Client: The target is a bacterial type II toxin-antitoxin system HicB family antitoxin: MTTKSRPKSLRLTAEVWKEGSMYTAYCRELDLASCGRTIEEAWNNLREVFQIFLKETSQKGTLKELLAEAGLMDQGDRIGRPEHFIGHLELPLPS

The starting minibinder is: MREPKYLIYIIYVDGKLKGLLAINADPPELYSIAAYNRKLFEFYKEKLKEGKSPEEIFREYLEENGLKGEVREIR

Computed backbone of the complex, before any changes:
């Protein structure tokens, strides 16, 4: 009897910000970066370099080691940073 | 309209991936690059603005850091 496996996915965080006339995207967990003329373009370029990273490291047999070094763990349905909370702090500036 | 090609510049140290630069436009433009290893990404951005070719930039990075790398084309 074969057991169906669930697809695993990799959950990462990304930031996008404007630098001059361009946008930069950055994924801190894997140190991935990209540029784009729009937020969407920077985001898509980040996804593409990530896909290349996955293919290369998987073919070399080093993917698991690199993900573990980045603190990305098996969480069941996905691999990601455990107990990861993201928020913004708003603090008053001095007068 | 042709599909974009990627040129992939890769850096290994002792068999471990230490850098990757993907370029998906010909000619390359700032909006066409992405990387694993932010230091490599920033180095490439600066040198591309100076008008250097991707091959020149990658070789220069490798030499400055005492590294080895390879180039692949992907579709």
């Amino acid at each position: 009897m074969t057991t169906k496996s669930r697809p695993k996915s990799l959950r990462l965080t990304a930031e996008v910000w404007k630098e001059g006339s361009m946008y930069t995207a950055y994924c801190r967990e894997l140190d991935l970066a990209s540029c784009g003329r729009t937020i969407e373009e920077a985001w898509n370029n980040l996804r593409e370099v990530f896909q290349i990273f996955l293919k290369e490291t998987s073919q070399k047999g080093t993917l698991k080691e690199l993900l573990a070094e980045a603190g990305l763990m098996d969480q069941g349905d996905r691999i990601g940073r455990p107990e990861h909370f993201i928020g913004h702090l708003e603090l008053p500036l001095p007068s | 309209m042709r599909e974009p090609k990627y040129l992939i510049y890769i850096i290994y140290v002792d068999g471990k991936l230490k850098g990757l630069l993907a370029i998906n436009a010909d000619p390359p433009e700032l909006y066409s690059i992405a990387a694993y290893n932010r230091k490599l990404f920033e180095f490439y951005k600066e040198k591309l603005k100076e008008g250097k070719s991707p091959e020149e930039i990658f070789r220069e990075y490798l030499e400055e850091n005492g590294l080895k790398g390879e180039v692949r084309e992907i579709r």

Consultant: Every structure and outcome here is predicted, with no measurements behind it.

Client: The first trial changes the binder's F to R at position 41 and E to D at position 70. F41 rests on target T24, A33, S34 and C35, while E70 sits near the target's like-charged E56. Does this variant improve binding?

Consultant: No, a large regression is predicted. R41 only grazes that patch, and D70 has no stable contact. A flexible, charged side chain probably replaces the ring poorly, though the two mutations cannot be judged separately.

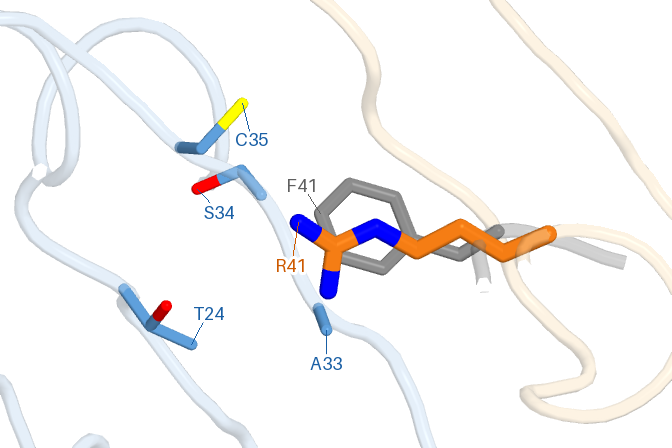
F to R at binder position 41 beside target T24, A33, S34 and C35, with the old side chain gray, the new one orange and target residues blue. Throughout, dashed lines are the polar contacts of just the one model drawn; only those that persist from model to model count as bonds in the text.

Client: Again from the start, take A to F at position 22 and K to W at position 45. A22 skims target I52, and K45 forms a salt bridge with target E19 and touches C35. Is the binder likely to be stickier?

Consultant: No, it is predicted to be less sticky. F22 reaches target E48 and I52, and W45 keeps target C35 but loses the salt bridge. The added packing may not repay that loss.

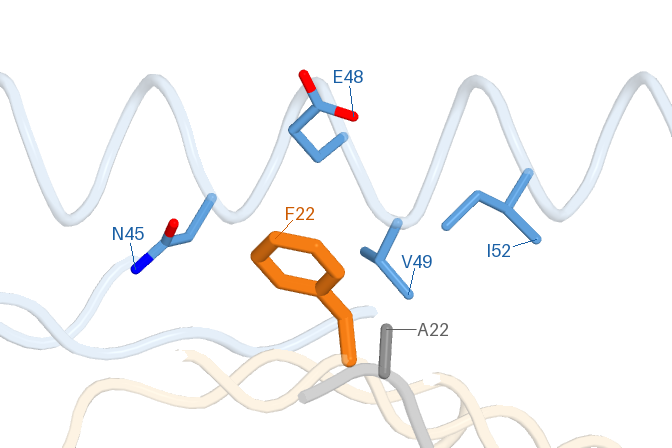
A to F at binder position 22, with target N45, E48, V49 and I52.

Client: What is the impact of L to R at position 20 with F to Y at position 41? L20 lies against target I52, and F41 covers the patch around target S34.

Consultant: Predicted binding strength decreases sharply. No reliable bound arrangement emerges, so new contacts cannot be read. A charge beside the target's hydrophobic I52 is a plausible cause.

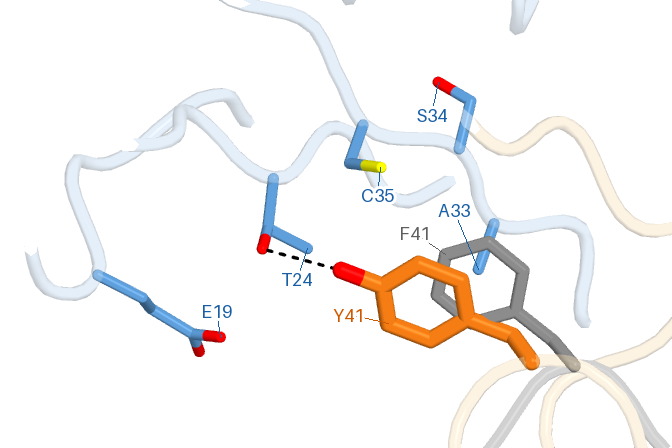
F to Y at binder position 41, with target E19, T24, A33, S34 and C35.

Client: Next come Y to D at position 36 and F to V at position 41. Y36 contacts target L30, L32 and F53, and F41 spans target T24 and A33 to C35. Is the interaction likely to be reinforced?

Consultant: No, it is expected to be severely undermined, and the binder's placement becomes uncertain. Removing both rings probably strips away much of the nonpolar packing.

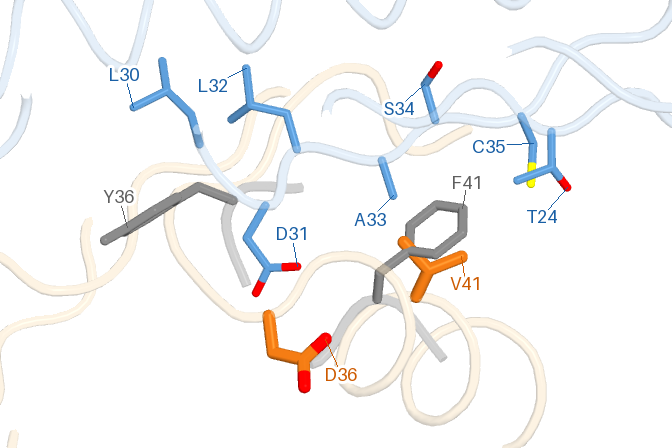
Y to D at binder position 36 and F to V at position 41, overlaid on the earlier pose, with target T24 and L30 to C35.

Client: Does L to E at position 17 with N to D at position 37 represent an improvement? L17 touches target F53, and N37 pairs backbone to backbone with target D31.

Consultant: No, the prediction is a large regression, without a dependable complex. The new negative charges may be unwelcome beside the target's nonpolar F53 and acidic D31.

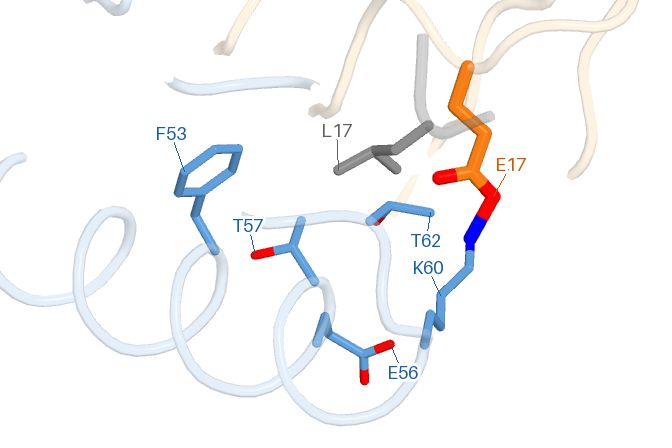
L to E at binder position 17, with target F53, E56, T57 and K60.

Client: Would L to A at position 17 and A to L at position 34 make the binder stickier? L17 meets target F53, and A34 nestles against target S34, N45 and V49.

Consultant: No, it is modelled as far less sticky, with no clear docking position. Shortening residue 17 could leave a gap, while enlarging residue 34 could crowd the interface.

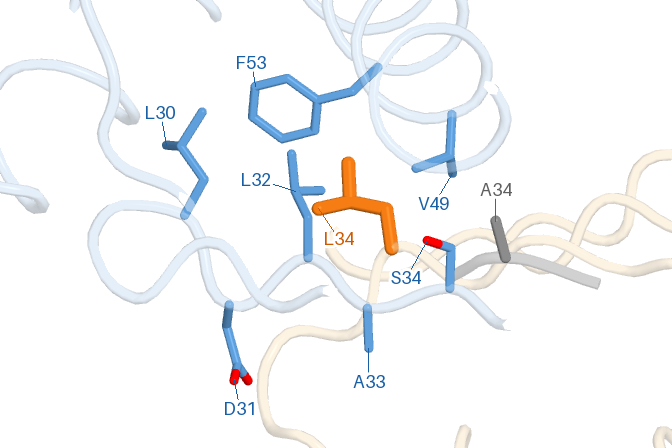
A to L at binder position 34, overlaid on the earlier pose, with target L30 to S34, V49 and F53.

Client: Another trial pairs A to L at position 34 with Y to M at position 12. A34 touches target S34, N45 and V49, while Y12 hydrogen-bonds to target E56 and leans on K60. How does binding strength respond?

Consultant: It is predicted to decrease. M12 retains target K60 but loses the hydrogen bond, and L34 contacts target N45, E48 and V49. Leucine can therefore be accommodated, suggesting that losing L17 contributed to the previous trial's larger drop.

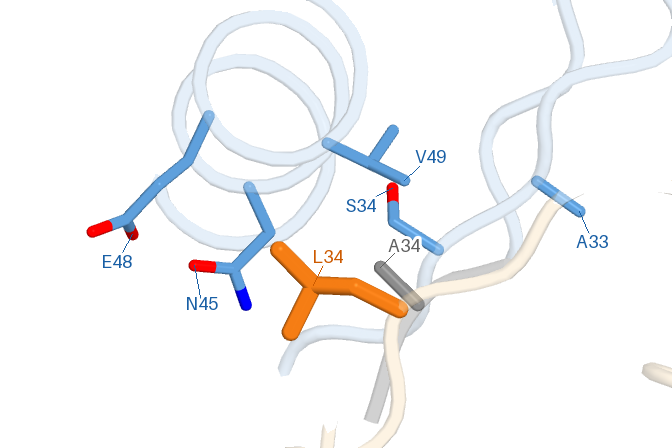
A to L at binder position 34, with target S34, N45, E48 and V49.

Client: Is the interaction likely to be reinforced by I to L at position 8 and F to Y at position 41? I8 touches target I52, and F41 lies over target T24 and A33 to C35.

Consultant: No, it is computed to be undermined. L8 still meets target I52. Y41 gains a hydrogen bond to the backbone of target S34 but loses C35, so the hydroxyl may shift the ring from a better seat.

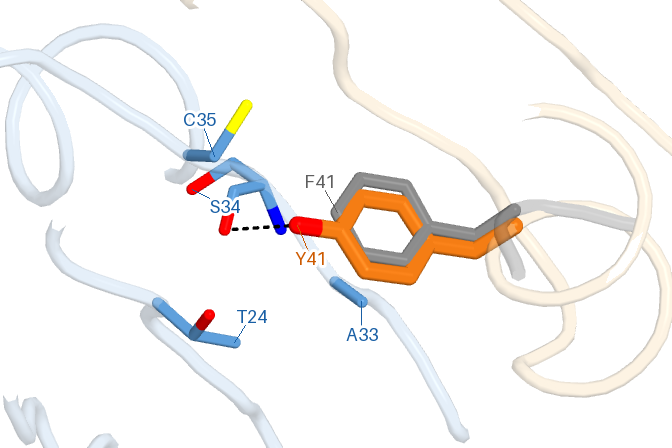
F to Y at binder position 41, with target T24, A33, S34 and C35.

Client: Consider Y to E at position 31 and N to H at position 37, both in loops. Y31 touches target G36, R37 and E41, and its backbone bonds to target N45. N37 pairs with the backbone of target D31. Is this an improvement?

Consultant: No, a predicted regression. E31 merely brushes target M22, and H37 hydrogen-bonds to target D31 without the backbone pairing. Weaker anchoring of either loop could be responsible.

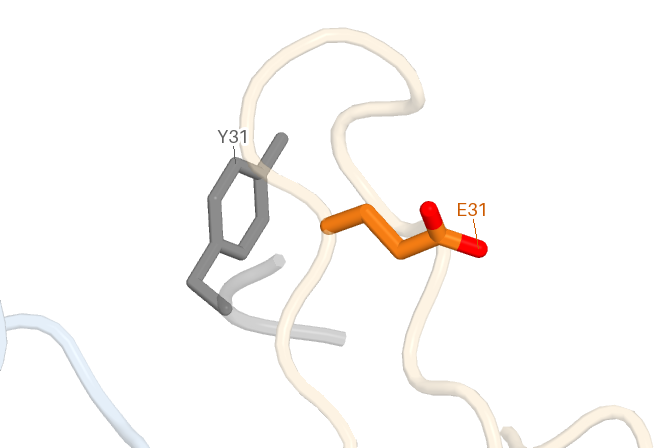
Y to E at binder position 31, with the old binder overlaid on the new pose and no target residue near enough to draw.

Client: Are Y to M at position 12 and R to L at position 38 likely to add stickiness? Y12 engages target E56 and K60. R38 lies against target W17 and Y26, with its backbone bonded to D31.

Consultant: No, less stickiness is expected. M12 makes no lasting contact. L38 keeps target Y26 and D31 but loses W17, and binder N37 loses its backbone pairing. Leucine may be too short to span both target rings.

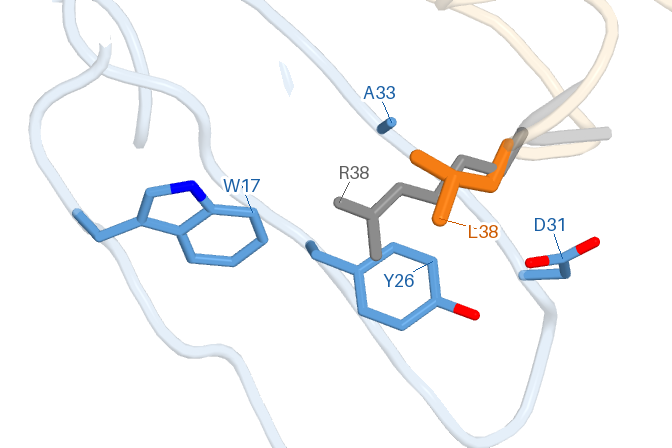
R to L at binder position 38, with target W17, Y26, D31 and A33.

Client: Identify the impact of I to T at position 10 and Y to K at position 36. I10 hardly reaches target E56, whereas Y36 sits against target L30, L32 and F53.

Consultant: Predicted binding strength is essentially unaffected, so the start remains the best design so far. T10 stays peripheral. K36 lies along target L32 and F53 and hydrogen-bonds to the backbone of L30. Its long carbon chain apparently stands in for the ring.

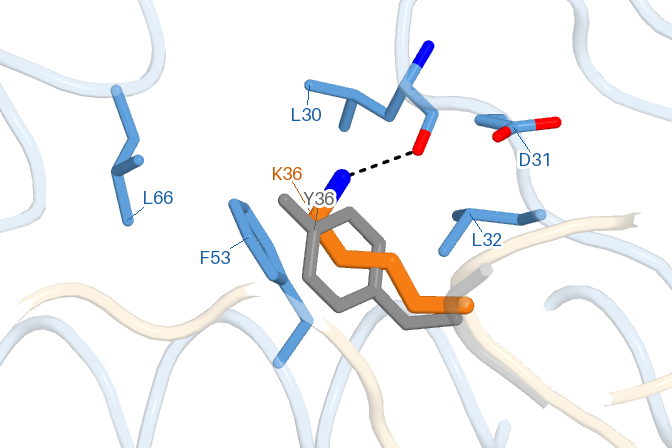
Y to K at binder position 36, with target L30, D31, L32 and F53.

Client: Would K to Y at position 16 and R to Q at position 38 reinforce the interaction? K16 forms salt bridges with target E65 and E69 and touches L66. R38 contacts target W17, Y26 and D31.

Consultant: No, they are predicted to undermine it. Y16 touches target T62 and hydrogen-bonds to E65, but the salt bridges disappear. Q38 holds target Y26 and D31 without W17. The acidic target helix probably prefers a positive partner.

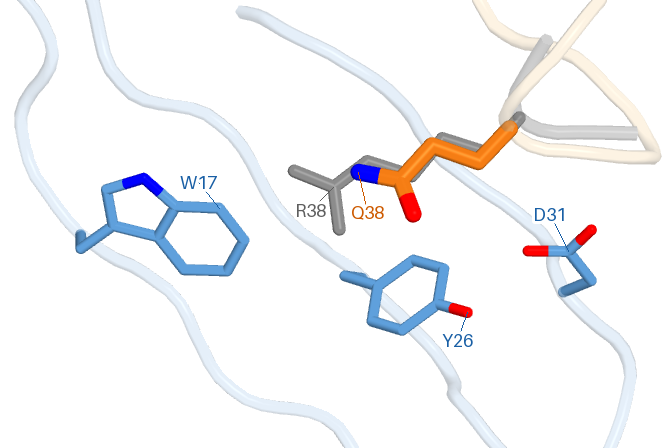
R to Q at binder position 38, with target W17, Y26 and D31.

Client: Is L to F at position 20 with E to R at position 70 an improvement? L20 contacts target I52, and E70 sits close to the target's negative E56.

Consultant: No, a regression is computed. F20 spreads across target V49, I52 and F53, R70 finds no steady partner, and binder A34 loses target N45. The contacts do not clearly explain this decline.

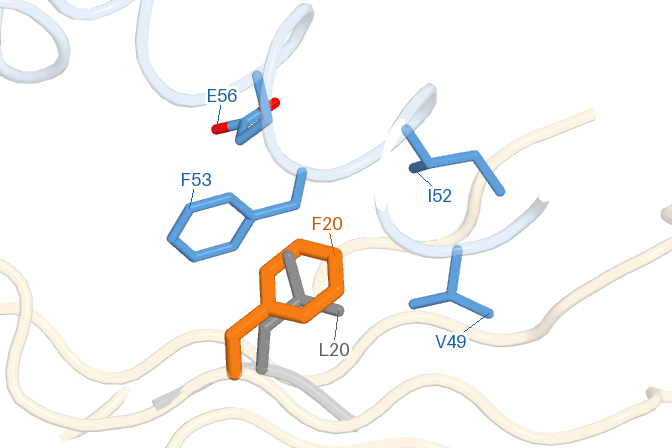
L to F at binder position 20, with target V49, I52, F53 and E56.

Client: Now take Y to E at position 12 and Y to I at position 36. Y12 meets target E56 and K60, and Y36 meets target L30, L32 and F53. Is that likely to be stickier?

Consultant: No, it is predicted to be less sticky. E12 forms a salt bridge with target K60 but gives up E56. I36 retains only target L32 and F53, while binder N37 loses its backbone pairing and binder L20 leaves target I52. These losses may outweigh the new charge pair.

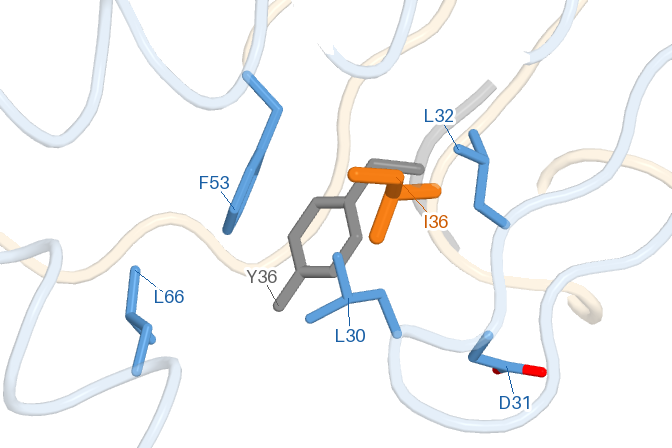
Y to I at binder position 36, with target L30, D31, L32 and F53.

Client: What is the impact of Y to S at position 31 and N to G at position 37? Y31 contacts target G36, R37, E41 and N45, and N37 shares a backbone hydrogen bond with target D31.

Consultant: Predicted binding strength increases, making this the best design so far, and both mutations carry forward. S31 touches target M22, G36 and R37, and the backbone bonds to target N45 and D31 survive. Smaller residues may let the loops settle while keeping the bonds that glutamate and histidine lost, though neither mutation can be credited alone.

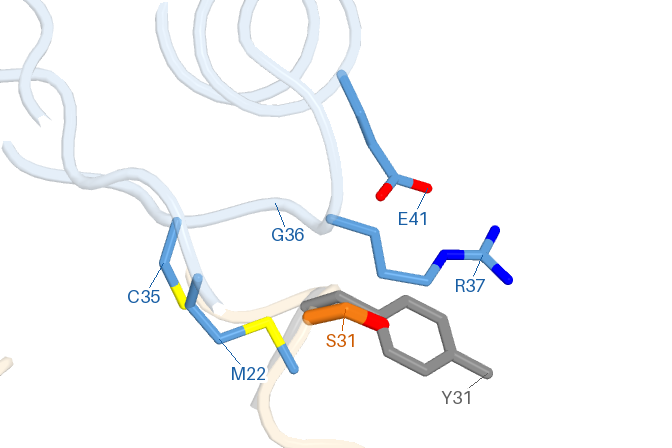
Y to S at binder position 31, with target M22, G36, R37 and E41.

Client: On that design, would A to M at position 35 and F to N at position 41 reinforce the interaction? A35 pairs with the backbone of target A33, and F41 covers target T24 and A33 to C35.

Consultant: No, it is expected to be greatly undermined, leaving no trustworthy pose. Methionine might crowd the paired strands, and small, polar asparagine is probably a poor substitute for the ring.

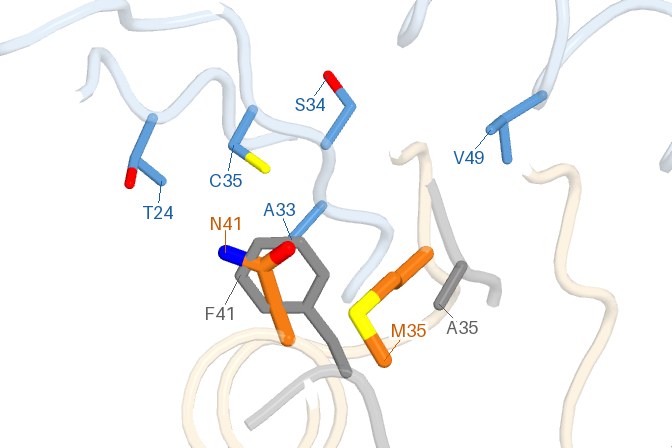
F to N at binder position 41 and A to M at position 35, with target T24, A33 to C35 and V49.

Client: Does I to V at position 8 with F to W at position 41 improve on the best design so far? I8 touches target I52, and F41 rests on target T24 and A33 to C35.

Consultant: No, a regression is predicted. V8 keeps target I52. W41 covers target A33 to C35 but misses T24, and binder I33 loses its backbone bond to target C35. The larger ring may disturb the strand pairing.

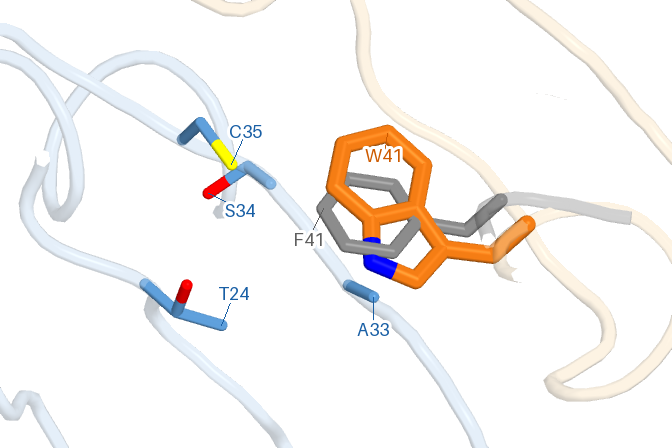
F to W at binder position 41, with target T24, A33, S34 and C35.

Client: Are L to R at position 30 and A to R at position 34 likely to make the binder stickier? Binder L30 just skims target M22 and C35, and A34 now touches target S34 and V49.

Consultant: Yes, it is predicted to be stickier, and both mutations are kept. R30 has no persistent contact. R34 lies along target V49, hydrogen-bonds to N45 and forms a salt bridge with E48. Binder S31 releases target G36, R37 and N45, while binder S32 bonds to target E41. Unlike leucine, arginine at position 34 offers a charged tip as well as packing, which plausibly helps, although R30 may also contribute.

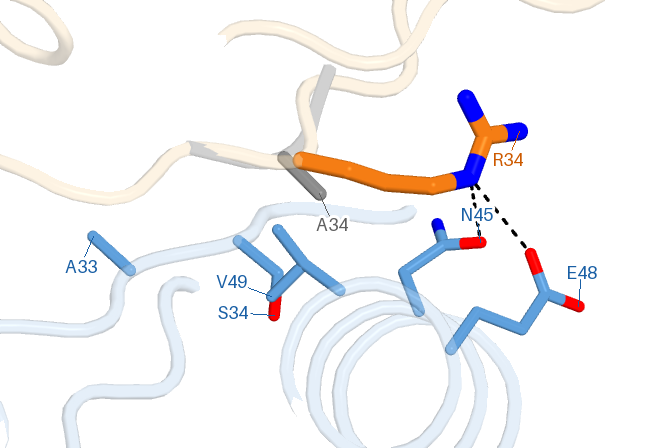
A to R at binder position 34, with target S34, N45, E48 and V49.

Client: Which design is best overall?

Consultant: That last variant: MREPKYLIYIIYVDGKLKGLLAINADPPERSSIRAYGRKLFEFYKEKLKEGKSPEEIFREYLEENGLKGEVREIR

It carries L to R at position 30, Y to S at position 31, A to R at position 34 and N to G at position 37. It is predicted to bind far better than the start, with a confidently modelled interface.

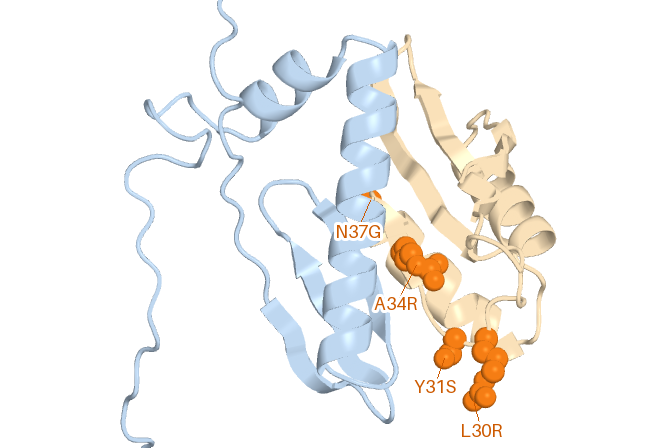
The final complex, with the target pale blue, the binder pale orange and side chains that differ from the start as orange spheres.

Client: What does this target want from a binder?

Consultant: The predictions favor backbone pairing from binder positions 33, 35 and 37 to target C35, A33 and D31. Around that strand, they favor small loop residues at 31 and 37, and arginine at 34 facing target E48. Position 36 suits a side chain that reaches target L30 while covering L32 and F53, as tyrosine and lysine do.

They also favor keeping the binder's F41 on the patch around target S34, its leucines 17 and 20 against target F53 and I52, its Y12 bonded to target E56, and its R38 beside target Y26. Binder lysines 16 and 45 complement the target's glutamates.

They disfavor charges at 17 or 20, aspartate at 36, and trading salt bridges for aromatic bulk. Every variant replacing F41 fares worse, even with another ring. Because all mutations come in pairs, these preferences for individual positions remain inferences.